The target is 7,8-dihydroneopterin aldolase from Gammaproteobacteria.

Target sequence: MDKVFIRGLKVDAVIGVYDWEKQVRQPLVFDLEMAWDIRMAAATDDLAHALNYQAVTEYIEQFVREQNFQLLESLIQRLADALLQEFAMPWIRIQVEKPAVVPQARAVGLSIERGERPPGDH

Starting minibinder sequence: GLSRKEKLQIVLEMGGISREEYERYRPIIDAFVSVIEKEHFARLGEGPTFADVVAEFKDYFMSQLRYAMEEDQ

A model of the two together, with the target as the first chain:
Amino acid sequence: MDKVFIRGLKVDAVIGVYDWEKQVRQPLVFDLEMAWDIRMAAATDDLAHALNYQAVTEYIEQFVREQNFQLLESLIQRLADALLQEFAMPWIRIQVEKPAVVPQARAVGLSIERGERPPGDH
Amino acid sequence: GLSRKEKLQIVLEMGGISREEYERYRPIIDAFVSVIEKEHFARLGEGPTFADVVAEFKDYFMSQLRYAMEEDQ
């Protein structure tokens, strides 16, 4: 299955379990892979058949801005479910990173897959 | 042990936070001091001082505080 991807999408979010984190925004970085058969869009040169990755970006920004989560697990699970439904894509992989608590690491994060995994190279 | 004022002073000195910055970001900084108090208390008898626990979190906290300061610009 063909895929549309977004890499390095930076979105400011309120996230974390520590009390001070509830009062600040932190930069989250998203990487997305979304299954989407591109053949109809390619054959027609018609936006109506394309997955609109600009709209996906705007949706993610609004989703994150409107909600406060303590855990990345809750955020990424809820976001994945919302994207699958809103854009009617069959499968998604989302990775999210936030700044690490430990000074030795630049980031901590999660990667999840949801939906029906497309047949593919690996 | 240390009073709340003394704990705050340690955080301000270790983070290089001016009094003007403290007054502007007081809710964030006070919340940090309270978290460090809880973390230090949970480790009572294990050896680390209050300042040791501040040092453990300082870079993470200051990164977030600086990010908040930049948003206000």

All structures and outcomes here are computed rather than measured, with each substitution's effect inferred from the predicted interface.

## Mutant 1: A68Q

Ala68, on the binder's third helix, only grazes target Val24. Relative to the starting design, predicted binding improves with A68Q. The glutamine rests against Val24 and hydrogen bonds to the backbone of target Arg25, so its length probably bridges a gap that alanine leaves open. A68Q is carried forward.

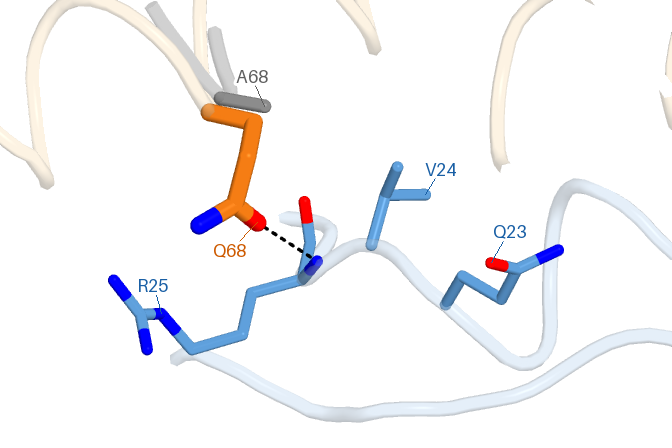
A68Q beside target Gln23, Val24 and Arg25, with the old side chain in gray, the new one in orange and target residues in blue. In every panel, a dashed line is a polar contact in that particular model; the text counts only contacts that most of the models share.

## Mutant 2: F57H

Phe57, also on the binder's third helix, lies against target Tyr18 and Val101. The call for F57H is that predicted binding is flat against the best design so far. Histidine keeps Tyr18 and trades Val101 for target Trp20, while binder Ile28 loses target Gln23. A smaller, more polar ring seems to serve about as well, and Phe57 stays.

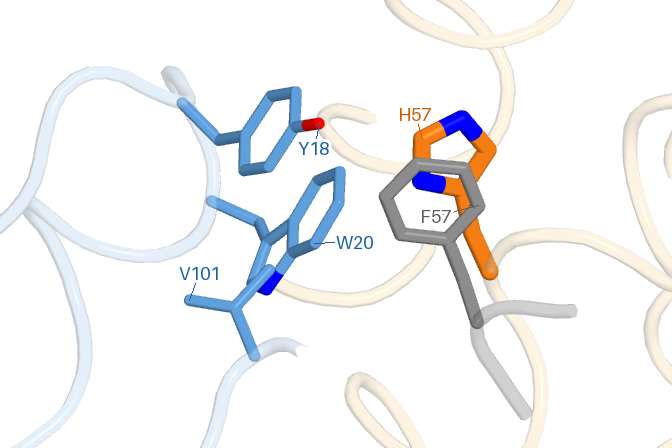
F57H with target Tyr18, Trp20 and Val101.

## Mutant 3: A31Q

Ala31, on the binder's second helix, sits against target Asp19 and Trp20. With A31Q, the binder is predicted to underperform the best design so far. Glutamine keeps those neighbors and adds a hydrogen bond to target Gln23, so the contacts alone do not explain the loss. Fitting a longer side chain here may cost more than the bond returns.

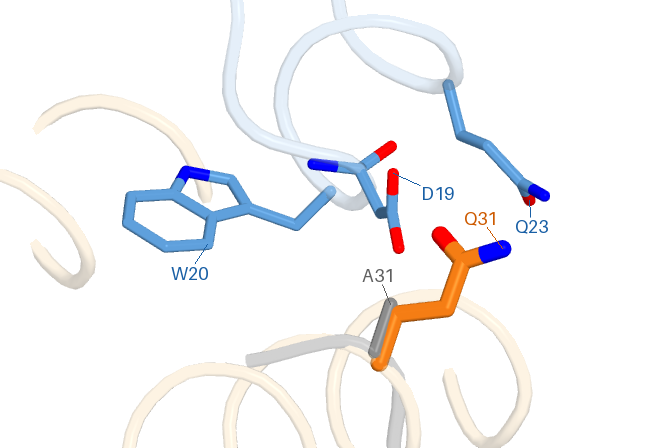
A31Q with target Asp19, Trp20 and Gln23.

## Mutant 4: A31V

A31V puts a branched side chain in place of the same binder methyl group, next to target Asp19 and Trp20. With it introduced, predicted affinity falls far below that of the best design so far. No reliable bound arrangement emerges, so there are no new contacts to read. Valine branches close to the backbone, which may crowd the target, and it also suits a helix less well than alanine.

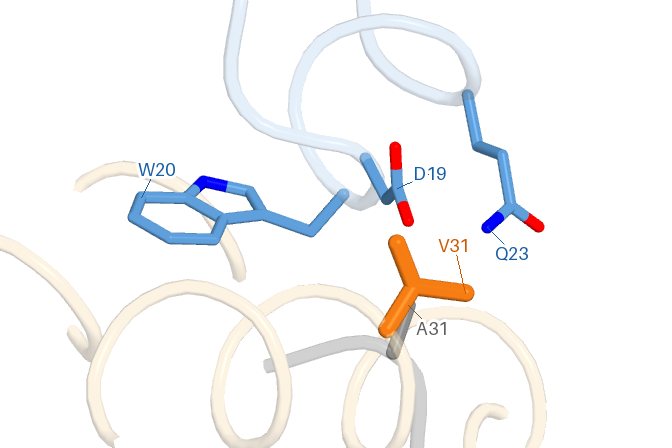
A31V laid onto the earlier design's pose, with target Asp19, Trp20 and Gln23.

## Mutant 5: Q64A

Gln64, on the binder's third helix, hydrogen bonds to target Trp20 and Gln26 and leans on Val24 and Gln26. In the Q64A mutant, the modelled hold on the target is stronger than in the best design so far.

Alanine gives up the hydrogen bonds but nestles against Trp20 and Gln26. Binder Tyr60 gains packing against Gln26, while binder Pro27 loses its backbone hydrogen bond to target Gln23. A small, helix-favoring residue may let the surfaces fit well enough to outweigh the lost polar contacts. Q64A is carried forward.

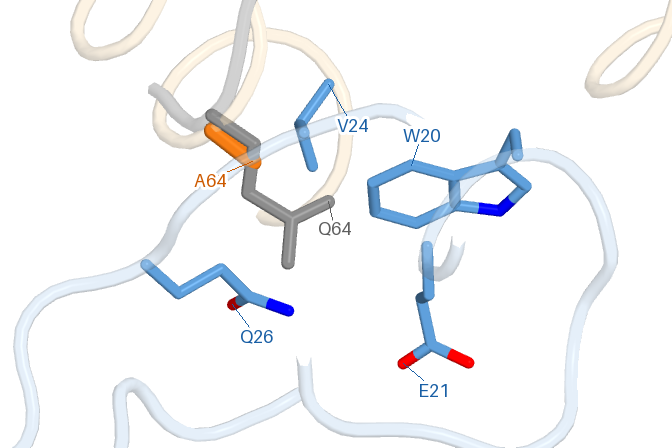
Q64A among target Trp20, Glu21, Val24 and Gln26.

## Mutant 6: I28V

Ile28, on the binder's second helix, contacts target Gln23 and Val24. Relative to the best design so far, predicted binding is essentially unchanged by I28V. Valine touches target Trp20 in place of Val24, stays against Gln23 and makes a backbone hydrogen bond to it. The gains and losses appear to cancel, and Ile28 is retained.

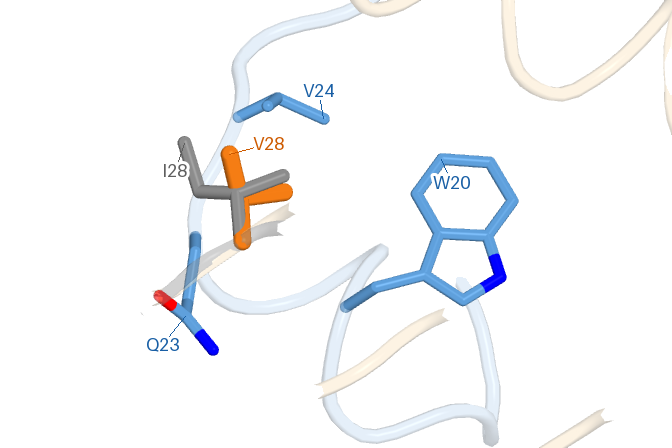
I28V with target Trp20, Gln23 and Val24.

## Mutant 7: F57H alongside Ala64

F57H now enters a binder carrying Q64A, where Phe57 still meets target Tyr18 and Val101. Computed binding comes out level with the best design so far. Histidine keeps only Tyr18, and binder Tyr60 shifts some packing from target Pro99 to Lys98. Both backgrounds suggest that this ring's contact with Val101 is dispensable, but histidine offers no gain and is not kept.

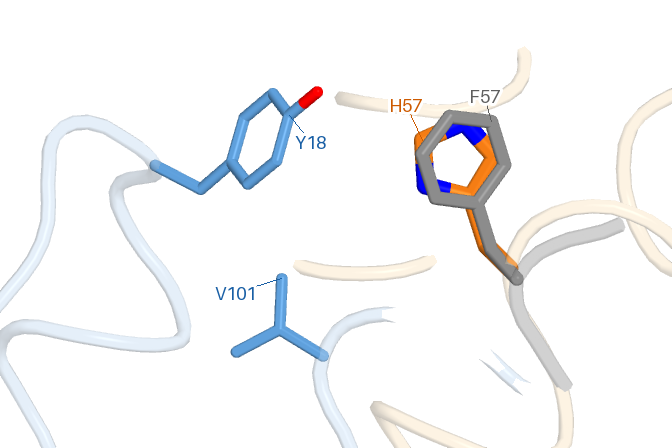
F57H with target Tyr18 and Val101.

## Mutant 8: F61V

Phe61, on the binder's third helix, rests against target Trp20. The F61V binder is predicted to underperform the best design so far by a wide margin. It cannot be placed on the target with confidence, so any explanation is tentative. Valine probably lacks the reach and broad face needed to cover the tryptophan, and it may also support the binder's own fold less well.

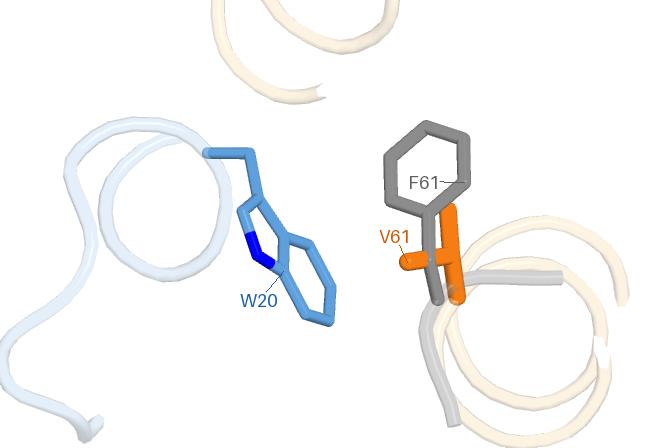
F61V with target Trp20.

## Mutant 9: Y67R

Tyr67, on the binder's third helix, hydrogen bonds to target Asp12 and lies across Asp12, Arg25, Gln26 and Pro27. With Y67R introduced, predicted affinity drops below that of the best design so far. Arginine forms a salt bridge with Asp12 but keeps only the Pro27 packing, and binder Ala64 loses Gln26. The charge pair apparently cannot make up for the surface the ring covers.

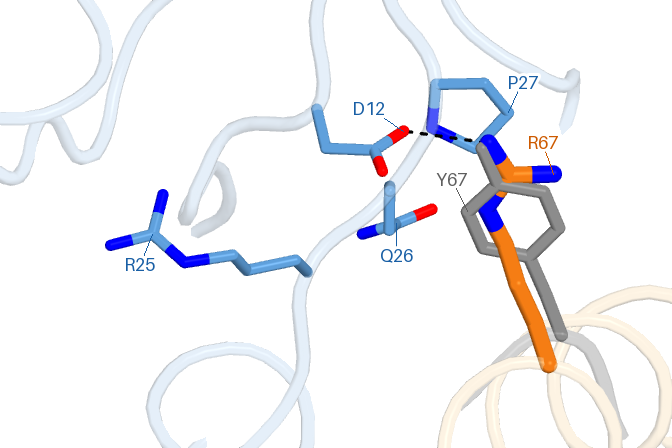
Y67R with target Asp12, Arg25, Gln26 and Pro27.

## Mutant 10: A31Y

A31Y places an aromatic ring where binder Ala31 meets target Asp19 and Trp20. In this mutant, the predicted hold on the target is far weaker than in the best design so far. The modelled complex is too uncertain to supply contacts. Crowding is a plausible cause, in line with the glutamine and valine results at this position.

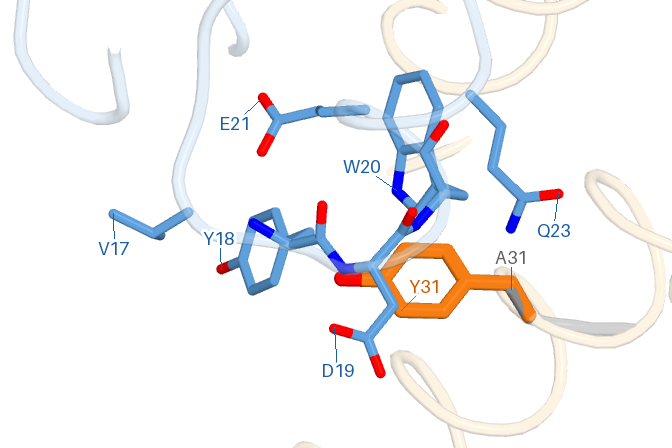
A31Y laid onto the earlier design's pose, with target Val17 through Glu21 and Gln23.

## Mutant 11: Y67M

Y67M replaces the binder tyrosine that bonds to target Asp12 and covers Arg25 through Pro27. Relative to the best design so far, predicted binding deteriorates sharply. Methionine touches only Pro27, and binder Ala64 again loses target Gln26. Arginine gives up the same packing at a smaller cost, which suggests that a polar partner for Asp12 matters in addition to the ring.

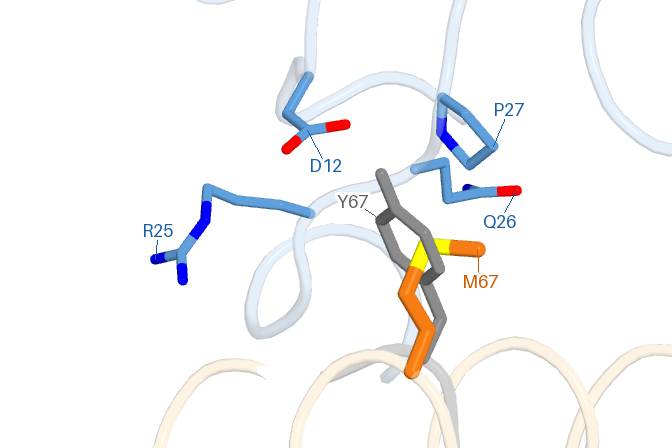
Y67M with target Asp12, Arg25, Gln26 and Pro27.

## Mutant 12: E56Q

Glu56, on the binder's third helix, is just within reach of target Val101. For E56Q, predicted binding is flat against the best design so far. Glutamine merely brushes target Val101 and Pro103, so the charge probably matters little at this edge of the interface. Glu56 stays.

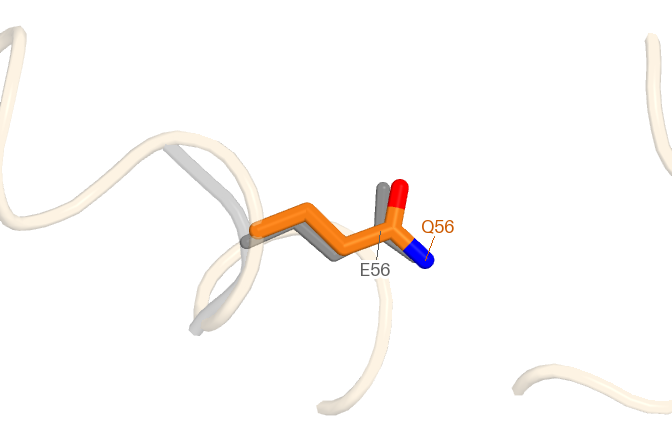
E56Q, with no target residue close enough to be drawn.

## Mutant 13: E71L

Glu71, near the end of the binder's third helix, holds its negative charge close to that of target Asp12. The E71L binder is predicted to outperform the best design so far. Leucine settles against Asp12, replacing a likely repulsion with a packing contact. Either effect could account for the gain, and this mutant does not separate them. E71L is carried forward.

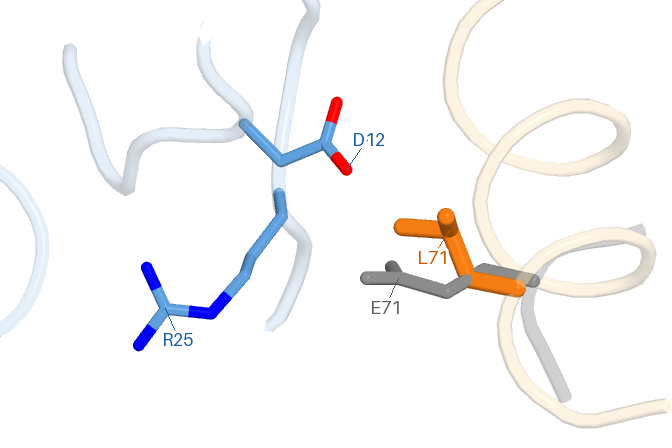
E71L with target Asp12 and Arg25.

## Mutant 14: F61I

F61I swaps the binder ring that meets target Trp20 for a branched aliphatic side chain. With it introduced, computed affinity falls steeply from that of the best design so far.

Isoleucine still reaches Trp20, and binder Leu71 gains target Arg25. However, binder Ala31, Phe57 and Ala64 lose their respective contacts with target Asp19, Tyr18 and Gln26. Taken with F61V, this suggests that hydrophobicity is not enough, and that the phenylalanine's shape helps seat both helices.

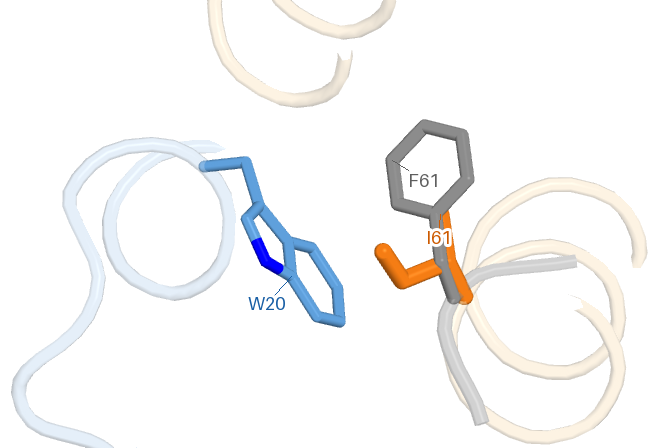
F61I with target Trp20.

## Mutant 15: Y60I

Tyr60, on the binder's third helix, is tucked among target Trp20, Glu21, Gln26, Pro99, Ala100 and Val101, and hydrogen bonds to Glu21, Gln26 and Lys98. In the Y60I mutant, the modelled hold is much weaker than in the best design so far.

Isoleucine reaches only target Ala100, Val101 and Val102, and makes none of those bonds. Binder Phe57 loses Val101 and binder Ala64 loses Gln26. A backbone hydrogen bond from binder Pro27 to target Gln23 and a contact between binder Tyr67 and target Lys10 do not compensate. The site seems to need both the long ring and its polar tip.

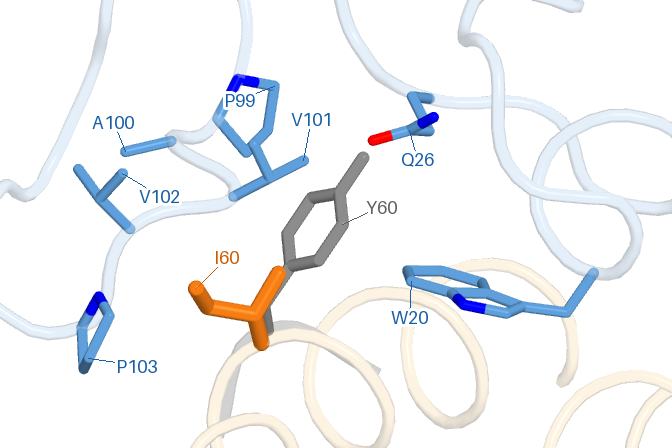
Y60I with target Trp20, Gln26 and Pro99 through Pro103.

## Mutant 16: A31S

A31S adds a hydroxyl to the binder side chain facing target Asp19 and Trp20. Relative to the best design so far, predicted binding remains about the same. Serine loses Asp19 but stays against Trp20 and hydrogen bonds to its backbone. It is probably small enough to fit, though it brings no clear benefit, and Ala31 is retained.

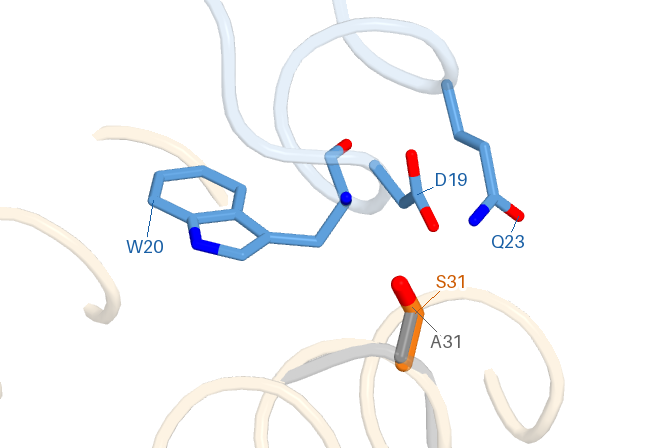
A31S with target Asp19, Trp20 and Gln23.

## Mutant 17: A31Y alongside Leu71

A31Y now enters a binder carrying E71L, where Ala31 still touches target Asp19 and Trp20. The call is that predicted binding is down from the best design so far, though less severely than with the earlier A31Y. This time the tyrosine can be placed, against target Asp19, Trp20 and Gln23. Those contacts explain neither the loss nor its milder size, but the result fits a preference for small residues here.

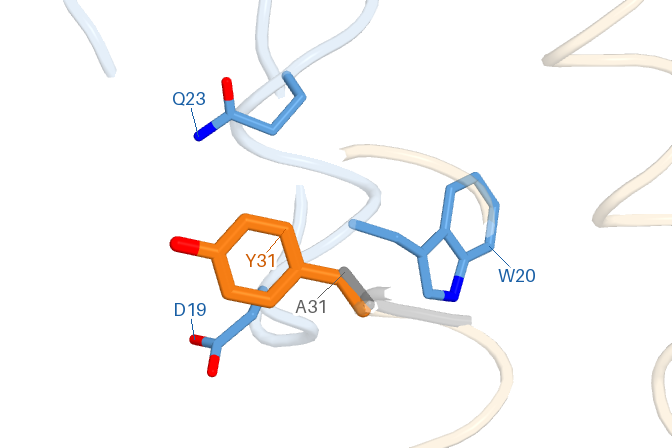
A31Y with target Asp19, Trp20 and Gln23.

## Mutant 18: E56L

Binder Glu56 now skims target Val101 and Pro103. With E56L, the binder is predicted to perform like the best design so far. Leucine makes the same glancing contacts, so the position appears too distant for a hydrophobic side chain to profit from that loop. The substitution is not kept.

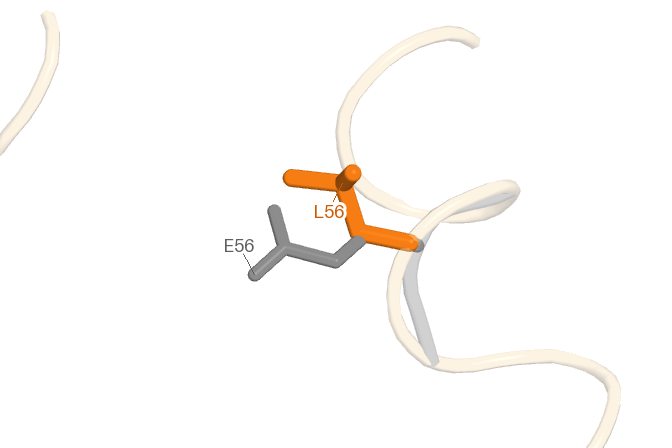
E56L, with no target residue near enough to be shown.

## Mutant 19: E39K

Glu39, on the binder's second helix, has only marginal contact with target Tyr18. With E39K introduced, predicted affinity holds steady against the best design so far. Lysine lies along Tyr18 and hydrogen bonds to it, while binder Phe57 loses its contact with that ring. One interaction may simply replace the other, and Glu39 stays.

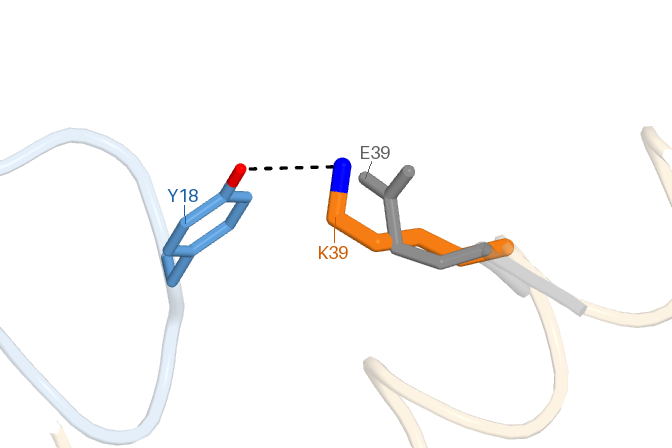
E39K with target Tyr18.

## What the predictions favor

The best design overall is mutant 13, which combines A68Q, Q64A and E71L. It is predicted to bind far better than the starting design, and its interface is modelled with confidence.

Final sequence: GLSRKEKLQIVLEMGGISREEYERYRPIIDAFVSVIEKEHFARLGEGPTFADVVAEFKDYFMSALRYQMELDQ

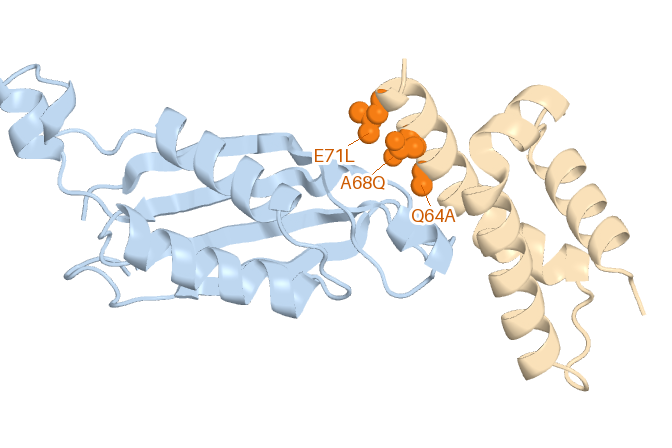
The whole final complex, with the target in pale blue, the binder in pale orange and the side chains that differ from the start as orange spheres.

The predictions favor a binder that surrounds target Trp20 and anchors its third helix with aromatic residues. Binder Tyr60 supplies a ring and a hydroxyl for the site around target Glu21, Gln26 and Lys98. Binder Phe61 covers Trp20, and binder Tyr67 combines packing on target Pro27 with a hydrogen bond to Asp12. Every replacement tried at these positions lowers predicted binding, although none of them is aromatic.

Close to Trp20, small binder side chains are preferred: alanine or serine at 31, and alanine over glutamine at 64. Farther along the third helix, the predictions favor glutamine at 68, reaching the backbone of target Arg25, and an uncharged leucine at 71 beside target Asp12. Binder positions 28, 39, 56 and 57 tolerate the substitutions tried without gaining from them, while binder Phe32 and Val35 touch Trp20 but remain untested.

The changes to avoid are bulk or branching at binder position 31, loss of the rings at 60, 61 and 67, and a negative charge facing target Asp12. An added hydrogen bond or salt bridge is not favored when it comes at the expense of a close fit.